# A nanobody against the ribonuclease P protein component

The starting design is a 118-residue nanobody that sits across a helical stretch and a nearby strand of the ribonuclease P protein component from Pseudomonadota. All structures here are predicted, and every effect on binding is computed from those models rather than measured.

Target sequence: MPLATLKTRAEFLRVRGGSRSSSAGFTLECKPRPVSASTSAGRDGDVESSTAGRSAGPPRFGFTVTKKLGGAVRRNRIRRRLKAVVLVLAETHARRGYDYVLIARPAAFDQPFAALKNDLADAFHRVHHPRRAKRPPP

Starting nanobody: EVQLVESGGGLVQAGGSLRLSCAASGSTGDIYYRRWYRQAPGKQRELVASISSFGNTYYVDSVKGRFTISRDNAENTLYLQMNSLKPEDTAVYYCWDLAENYYDAEYWGQGTQVTVSS

Folding the sequences together gives this model.
């Protein structure tokens, strides 16, 4: 099953500032995709589920692996490892109508895959079930 | 600024036990993960054990059943109980925190030497 992916810088930037969870190998960010009925005023009409809020479309993933992490061979290994762990977990942990970005961190290169998988499972859970933080009184 | 200081290392005979401690100072925020890493001479630093902010633990296979990671949040201290020590466990052990802050900063201790004689 191929992953649906983010394609443009604007799509990546929109996810910034959403729910976030970091681990040694990556930071996971996510945001629900906007579903504005006002944007359907055009002759678009092809998105039936967009009116149901966050149920539109499969989860999409972006991967940011910066040059700070090393040369091309090293970055390609990091990207492959992060994609592999996402492929294992997306069907059971990712939500339809959400965009996710994994921002690579150095441990993605050689952390045992089981540890990377455990970290990503925790991250998915945390971004969708934030710890009951003590909220400031209103 | 967080500072991590490890203690509890030393020389021990195979089959023995040690408890490592990692005291954190200056930490006022939440922590995503706290971990122990180790580095044997001539080898790369490797993950040994990890505990998440909600208590889930991970151990590398070579230490499962022998090592236990734990924490005391009131004392801001991380522990590694190491039992049934083997010469292969000889290494410098490092404490590592991943802070939940604007930068999601990683902090490392200076390390404590563990030497297991046969």
């Amino acid at each position: 099953m191929p992953l649906a992916t983010l394609k443009t810088r604007a799509e990546f930037l929109r996810v910034r500032g959403g729910s976030r969870s970091s681990s040694a190998g990556f930071t996971l960010e996510c945001k629900p995709r906007p579903v504005s009925a006002s944007t359907s005023a055009g002759r678009d009409g092809d998105v039936e589920s967009s009116t149901a809020g966050r149920s539109a479309g499969p989860p999409r993933f972006g991967f940011t692996v910066t040059k700070k992490l090393g040369g091309a061979v090293r970055r390609n290994r990091i990207r492959r490892r992060l994609k592999a762990v996402v492929l294992v977990l997306a069907e059971t942990h990712a939500r339809r109508g959400y965009d996710y970005v994994l921002i690579a961190r150095p441990a993605a290169f050689d952390q045992p895959f089981a540890a990377l998988k455990n970290d990503l499972a925790d991250a998915f859970h945390r971004v969708h079930h934030p710890r009951r933080a003590k909220r400031p009184p209103p | 600024e967080v500072q991590l200081v490890e203690s509890g290392g030393g020389l021990v005979q195979a089959g023995g036990s040690l408890r490592l401690s990692c005291a954190a100072s200056g930490s006022t925020g939440d922590i995503y993960y706290r971990r122990w890493y180790r580095q044997a001479p001539g080898k790369q630093r490797e993950l040994v054990a990890s505990i998440s902010s909600f208590g889930n633990t991970y151990y590398v296979d070579s230490v499962k059943g022998r090592f236990t990671i734990s924490r005391d949040n009131a004392e801001n201290t991380l522990y590694l109980q190491m039992n049934s020590l083997k010469p292969e466990d000889t290494a410098v052990y490092y404490c590592w925190d991943l802070a939940e802050n604007y930068y999601d900063a990683e902090y490392w201790g200076q390390g404590t030497q563990v030497t297991v004689s046969s």

Residues are numbered sequentially along each chain, not by an antibody scheme. The nanobody's CDR1 bridges the two surfaces: Y32 and Y33 touch the target's S21–S23 strand and its helix, while R35 forms a salt bridge with target D119. CDR2 follows the helix, hydrogen bonding to target D122 and R126. In CDR3, D104 and E106 pair with the target's R20 and R105.

Each candidate makes substitutions in the nanobody and is compared with the incumbent, the best design so far.

## The helix and its surroundings

The first candidate, Y32L with F54L, comes out ahead in the prediction and becomes the incumbent. L32 gives up the tyrosine's contact with target S21, keeps S22 and R126, and adds a backbone hydrogen bond to R126. L54 stays against target D122 but trades R126 for H125, while the nanobody's Y33 gains contact with R126. Replacing the rings may let that arginine settle better, though neither substitution can be credited alone.

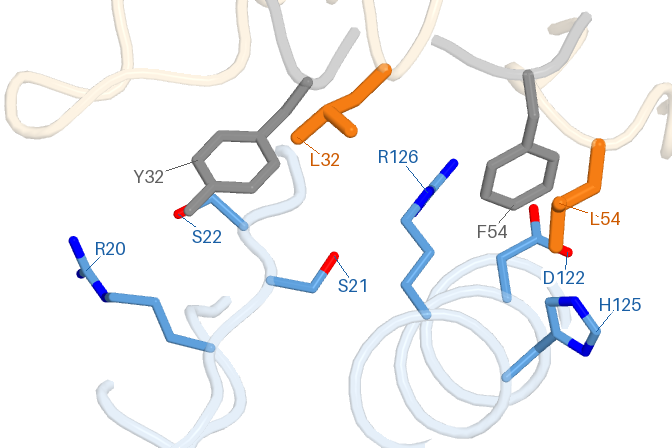
Y32L and F54L near target S22, D122, H125 and R126, with old side chains gray, new ones orange and target residues blue. In every panel, a dashed line is a polar contact in that particular model; some don't hold up in repeat predictions, and the text doesn't count them.

S52N, L54F and N56F together are expected to reduce affinity sharply. In the incumbent, all three positions touch target D122, with S52 and N56 hydrogen bonding to it. The candidate has no reliable placement, but larger side chains could crowd this carboxylate, and phenylalanine cannot replace a hydrogen bond donor.

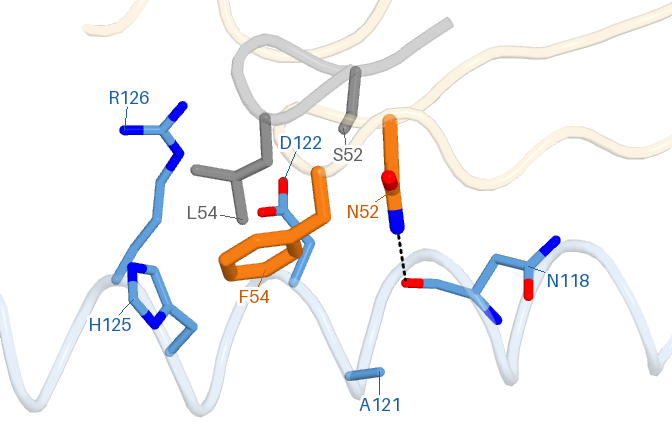
L54F and S52N beside target N118, D122, H125 and R126.

Combining S52D, Y103W and D104E lands far behind in the prediction. The binding mode becomes uncertain. S52D puts a negative charge where serine bonded to target D122, which may repel it. D104E lengthens the side chain that engaged target R20 and S22, while Y103 had no consistent contact to lose.

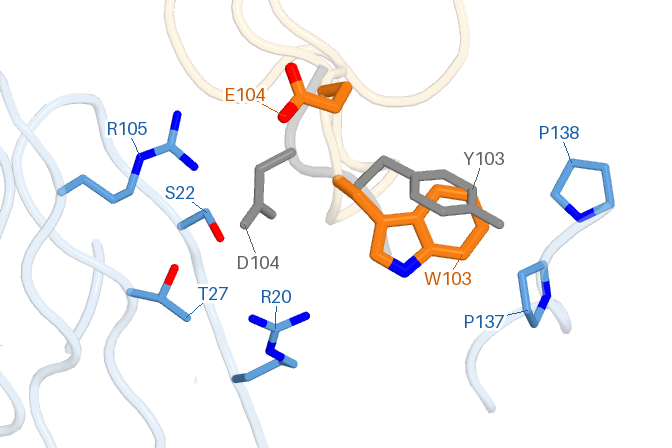
D104E and Y103W, overlaid on the earlier design's pose, near target R20, S22, R105 and P137.

R35L with Y58F also brings a large predicted loss. Leucine can reproduce neither R35's salt bridge to target D119 nor its hydrogen bond to Q111. Y58F keeps the ring that lay against target P112, A114 and A115, so the lost arginine is the likelier cause, although the model settles on no clear complex.

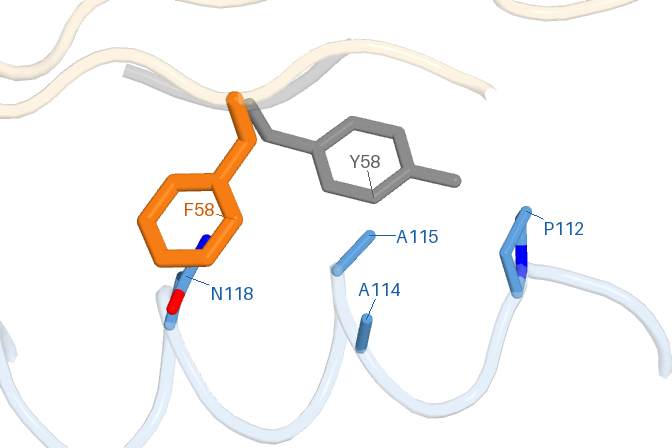
Y58F, overlaid on the earlier design's pose, beside target P112, A114, A115 and N118.

The candidate carrying Y33H, L54G and Y58P comes out far behind in the prediction. Y33 had spanned target S23, D119 and R126, hydrogen bonding to R126 and the D119 backbone. Histidine has less reach, and the other substitutions remove much of the surface covering the helix. That may be why no dependable pose emerges.

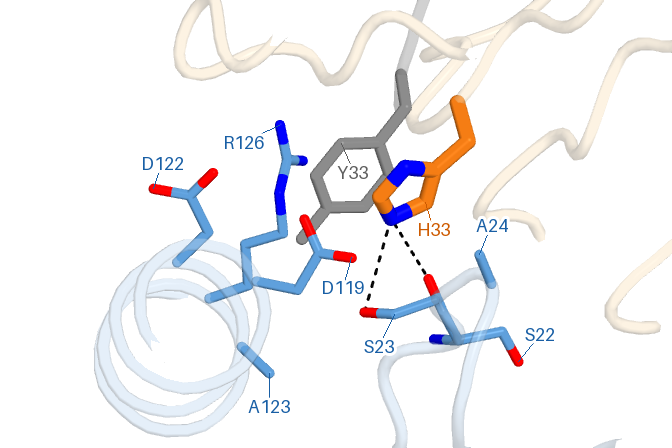
Y33H among target S22, S23, D119, D122 and R126.

## CDR3 beside the target's strand

D104Y alone is expected to reduce affinity greatly. The tyrosine still touches target S22, but the aspartate's hydrogen bond to it and salt bridge with R20 are gone. Lost charge need not be the whole explanation, since a bulky ring may fit this spot poorly.

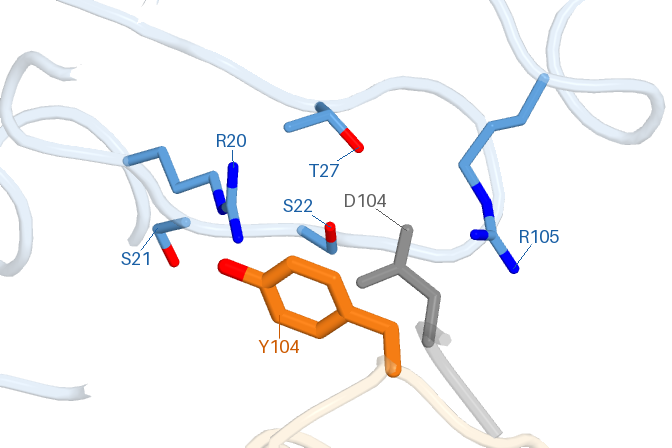
D104Y near target R20, S22 and R105.

With D104M, the prediction is again far behind the incumbent. Methionine is flexible, yet it is longer than aspartate and cannot make the same polar bonds to target R20 and S22. The complex is too uncertain to read, but the result is consistent with a position that dislikes extra bulk.

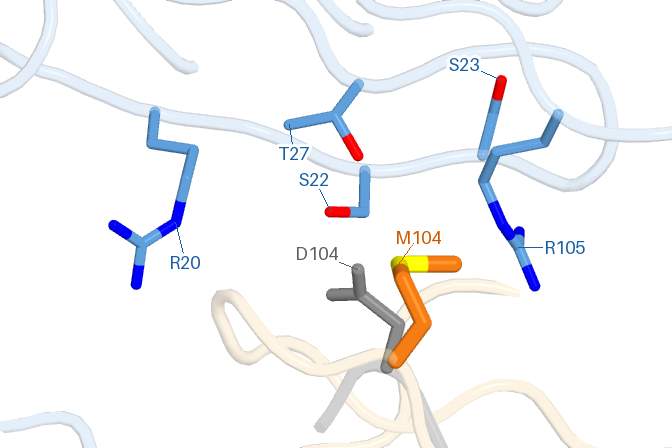
D104M near target R20, S22, S23 and R105.

## Around the target's D122

L54H paired with W96K falls far behind in the prediction. L54 had rested against target D122 and H125, and W96 against A24. Both become more polar, and the lysine adds positive charge facing an arginine-rich target. Without a trustworthy pose, their effects cannot be separated.

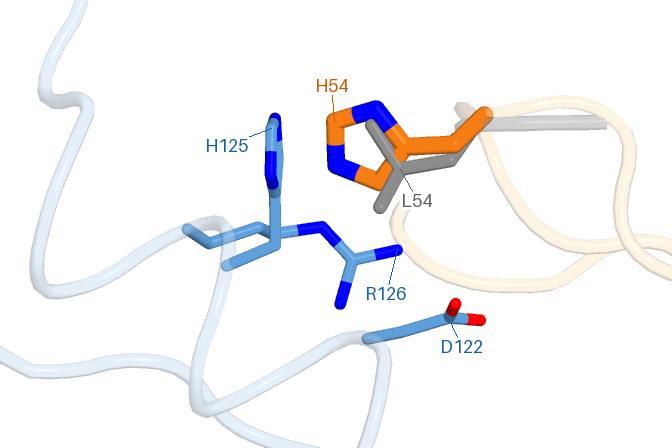
L54H, overlaid on the earlier design's pose, beside target D122, H125 and R126.

A steep drop in affinity is expected from S52K with N56G. Both original side chains hydrogen bonded to target D122. Lysine might seem a natural partner for that acid, but it may be too long for serine's place, and glycine has no side chain to offer. The model finds no convincing arrangement.

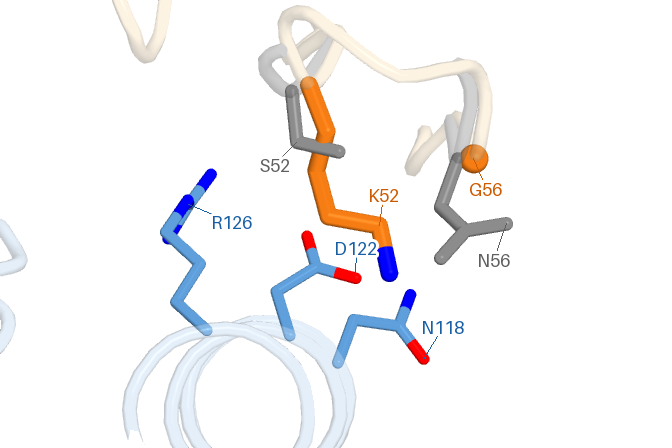
S52K and N56G, overlaid on the earlier design's pose, near target N118, D122 and R126.

N56T on its own is expected to enhance affinity, and it joins the incumbent. Threonine preserves the hydrogen bond to target D122 and adds contact with N118, although the nanobody's L32 loses touch with target S22. Its branched side chain seems well suited to the helix, offering both a hydroxyl for the acid and a methyl for packing.

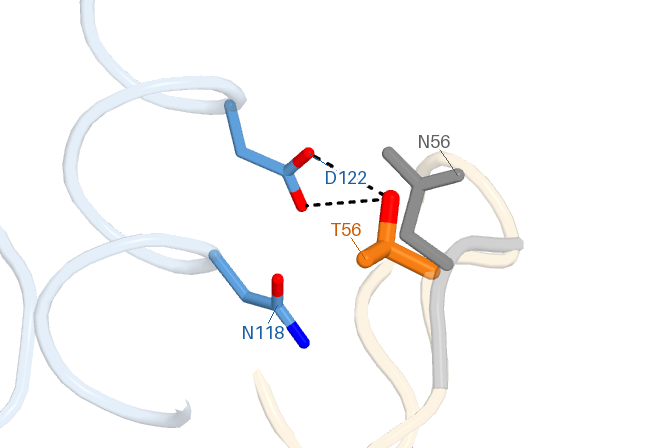
N56T beside target N118 and D122.

L54S, T56S and D104Q together trail far behind in the prediction. The serines shrink the side chains that covered target N118, D122 and H125, while glutamine puts a longer, neutral group where aspartate met target R20. Any of these could contribute, and the placement is too doubtful to say which.

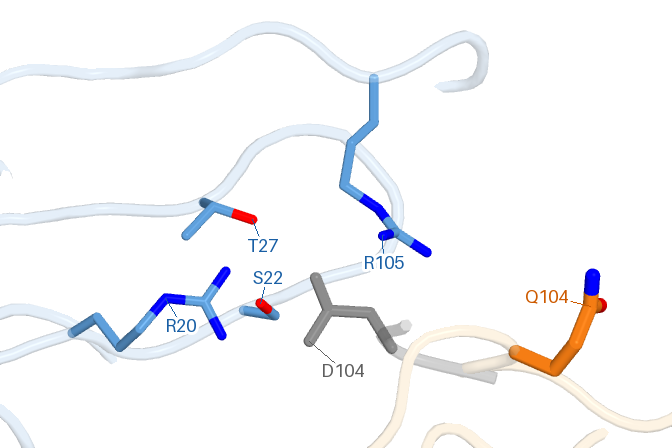
D104Q, overlaid on the earlier design's pose, near target R20, S22 and R105.

## Between the target's S22, R105 and R126

L98S with E106P is expected to reduce affinity substantially. Serine offers less surface than the leucine that lay against target S22 and S23. Proline removes the acid paired with target R105 and may distort CDR3. No well-defined complex is predicted.

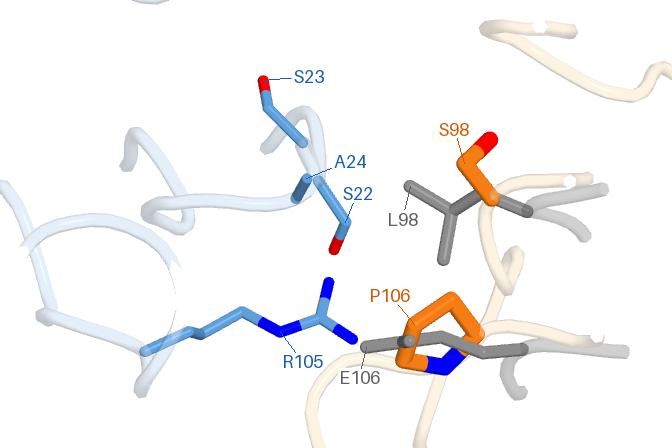
L98S and E106P near target S22, S23, A24 and R105.

The single substitution Y33N comes out behind in the prediction. Asparagine hydrogen bonds to the backbone of target S22 but surrenders the tyrosine's contacts with S23, D119 and R126. The nanobody's L32 and S53 also lose their hydrogen bonds to R126, suggesting that the tyrosine helps hold this arginine in place for its neighbours.

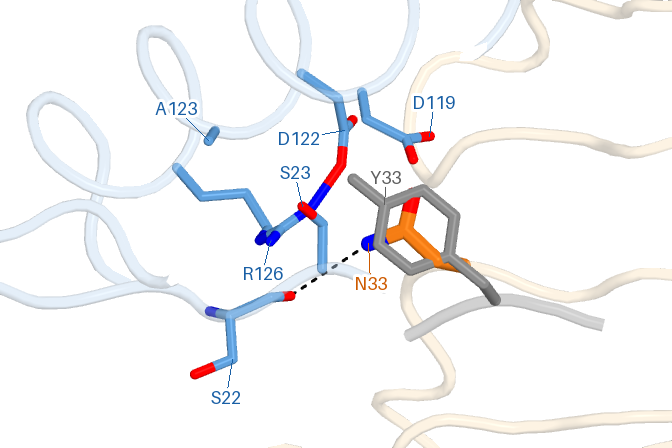
Y33N among target S22, S23, D119, D122 and R126.

S53D, T57I and D104G together come out ahead in the prediction, and all three are carried forward. D53 upgrades a hydrogen bond with target R126 to a salt bridge. I57 only grazes target N118, where T57 had a backbone hydrogen bond. G104 gives up target R20 and S22, but its backbone and that of Y103 now bond to target R105, and the nanobody's Y102 settles against R20.

These gains come with the loss of the nanobody's D30 salt bridge to target R131 and its L32 backbone bond to R126. No substitution is isolated, but the D104 salt bridge is evidently dispensable in this combination. Glycine may let CDR3 rearrange in a way that larger residues do not.

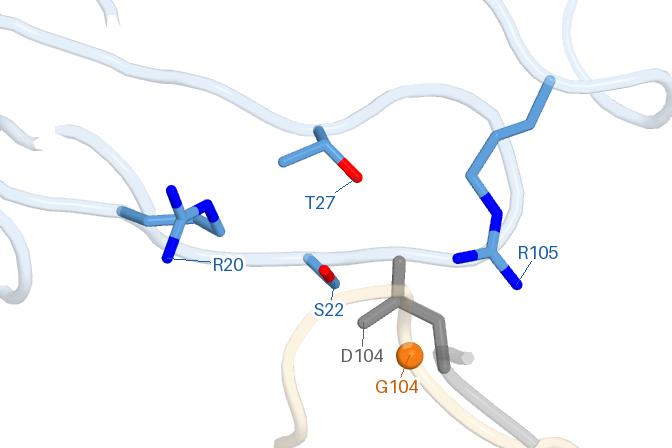
D104G near target R20, S22 and R105.

## CDR2 and its neighbours on the helix

T56N with E100Q is expected to reduce affinity. The restored asparagine still bonds to target D122 but loses N118, in keeping with the earlier preference for threonine. Q100 loses the glutamate's contact with target K134, and the nanobody's Y102 and Y103 let go of target P137, so CDR3 may share the cost.

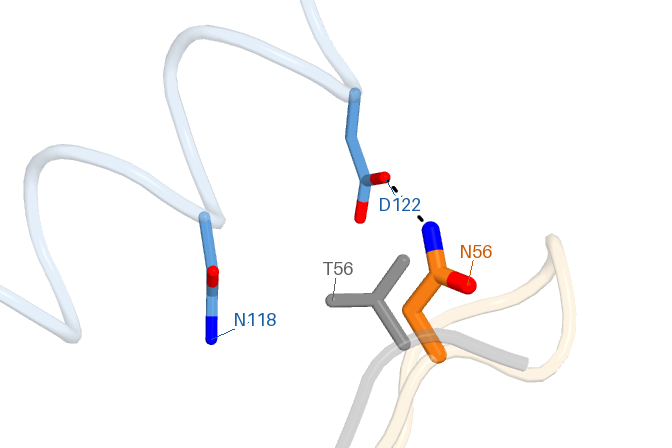
T56N beside target N118 and D122.

S52N, this time alone, comes out far behind in the prediction. Asparagine keeps the hydrogen bond to target D122, so the local contact does not explain the loss. Elsewhere, L54 gains target R126 and T56 presses against D122, but L32 loses R126, Y33 its bond to the D119 backbone, and E100 its contact with K134. The larger side chain may nudge the whole nanobody out of position.

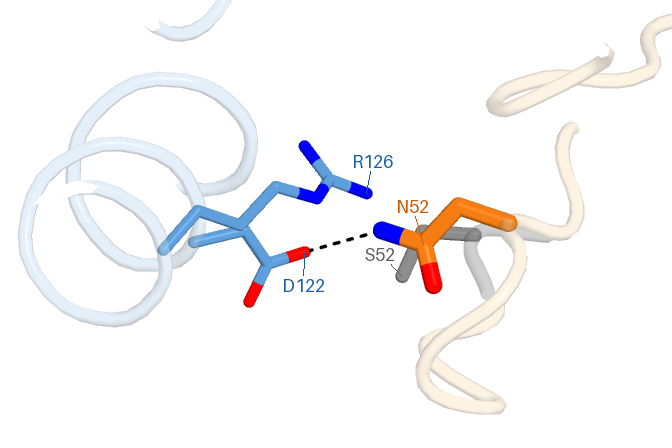
S52N beside target D122 and R126.

L32I with L54S falls behind in the prediction. I32 touches target R126 just as leucine did, while S54 swaps packing against D122 and H125 for a hydrogen bond to D122. CDR3 shifts too, gaining contacts with target S21 and R20 through E100 and Y103, while E100 loses K134 and Y102 loses R20 and P137. The new bond may not repay the lost packing, though L32I could also contribute.

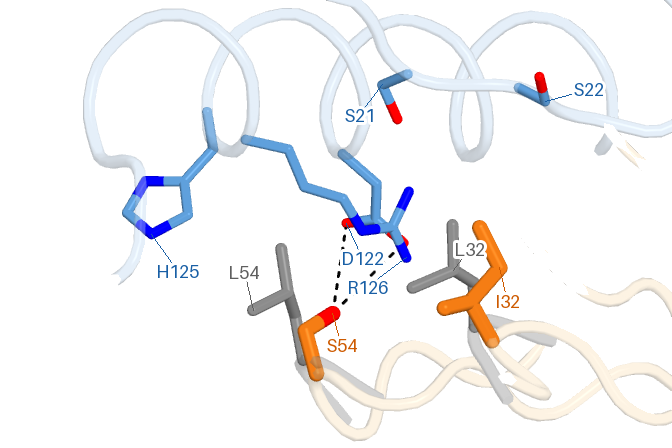
L54S and L32I near target S21, S22, D122, H125 and R126.

## What the target wants

The best design carries Y32L, S53D, F54L, N56T, T57I and D104G. It comes out far ahead of the start in the prediction, with a confidently modelled interface.

Final nanobody: EVQLVESGGGLVQAGGSLRLSCAASGSTGDILYRRWYRQAPGKQRELVASISDLGTIYYVDSVKGRFTISRDNAENTLYLQMNSLKPEDTAVYYCWDLAENYYGAEYWGQGTQVTVSS

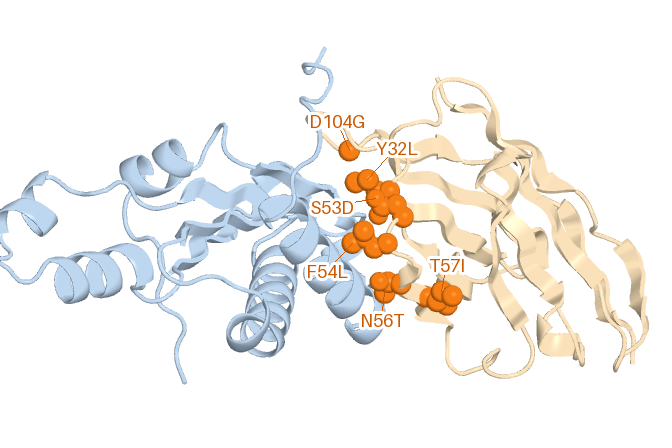
The whole final complex, with the target pale blue, the nanobody pale orange and side chains that differ from the start as orange spheres.

The predictions favor small hydroxyl-bearing side chains around target D122, namely serine at nanobody position 52 and threonine at 56. They also favor tyrosine at 33, reaching from the strand to the helix. These preferences have the support of single substitutions. Leucines at 32 and 54, an aspartate at 53 facing target R126, and glycine at 104 are favored too, but only as parts of combinations.

The modelled interface also rests on the nanobody's R35 and E106, paired with target D119 and R105, and on hydrophobic cover from Y58, W96 and L98. Candidates that change these all fare much worse in the prediction, though each alters more than one position.

The predictions argue against enlarging positions 52 or 104, shortening Y33, or stripping away the side chains that cover the helix. Above all, they favor a close fit around target D122 and R126, where keeping a hydrogen bond is not enough if the neighbouring contacts slip.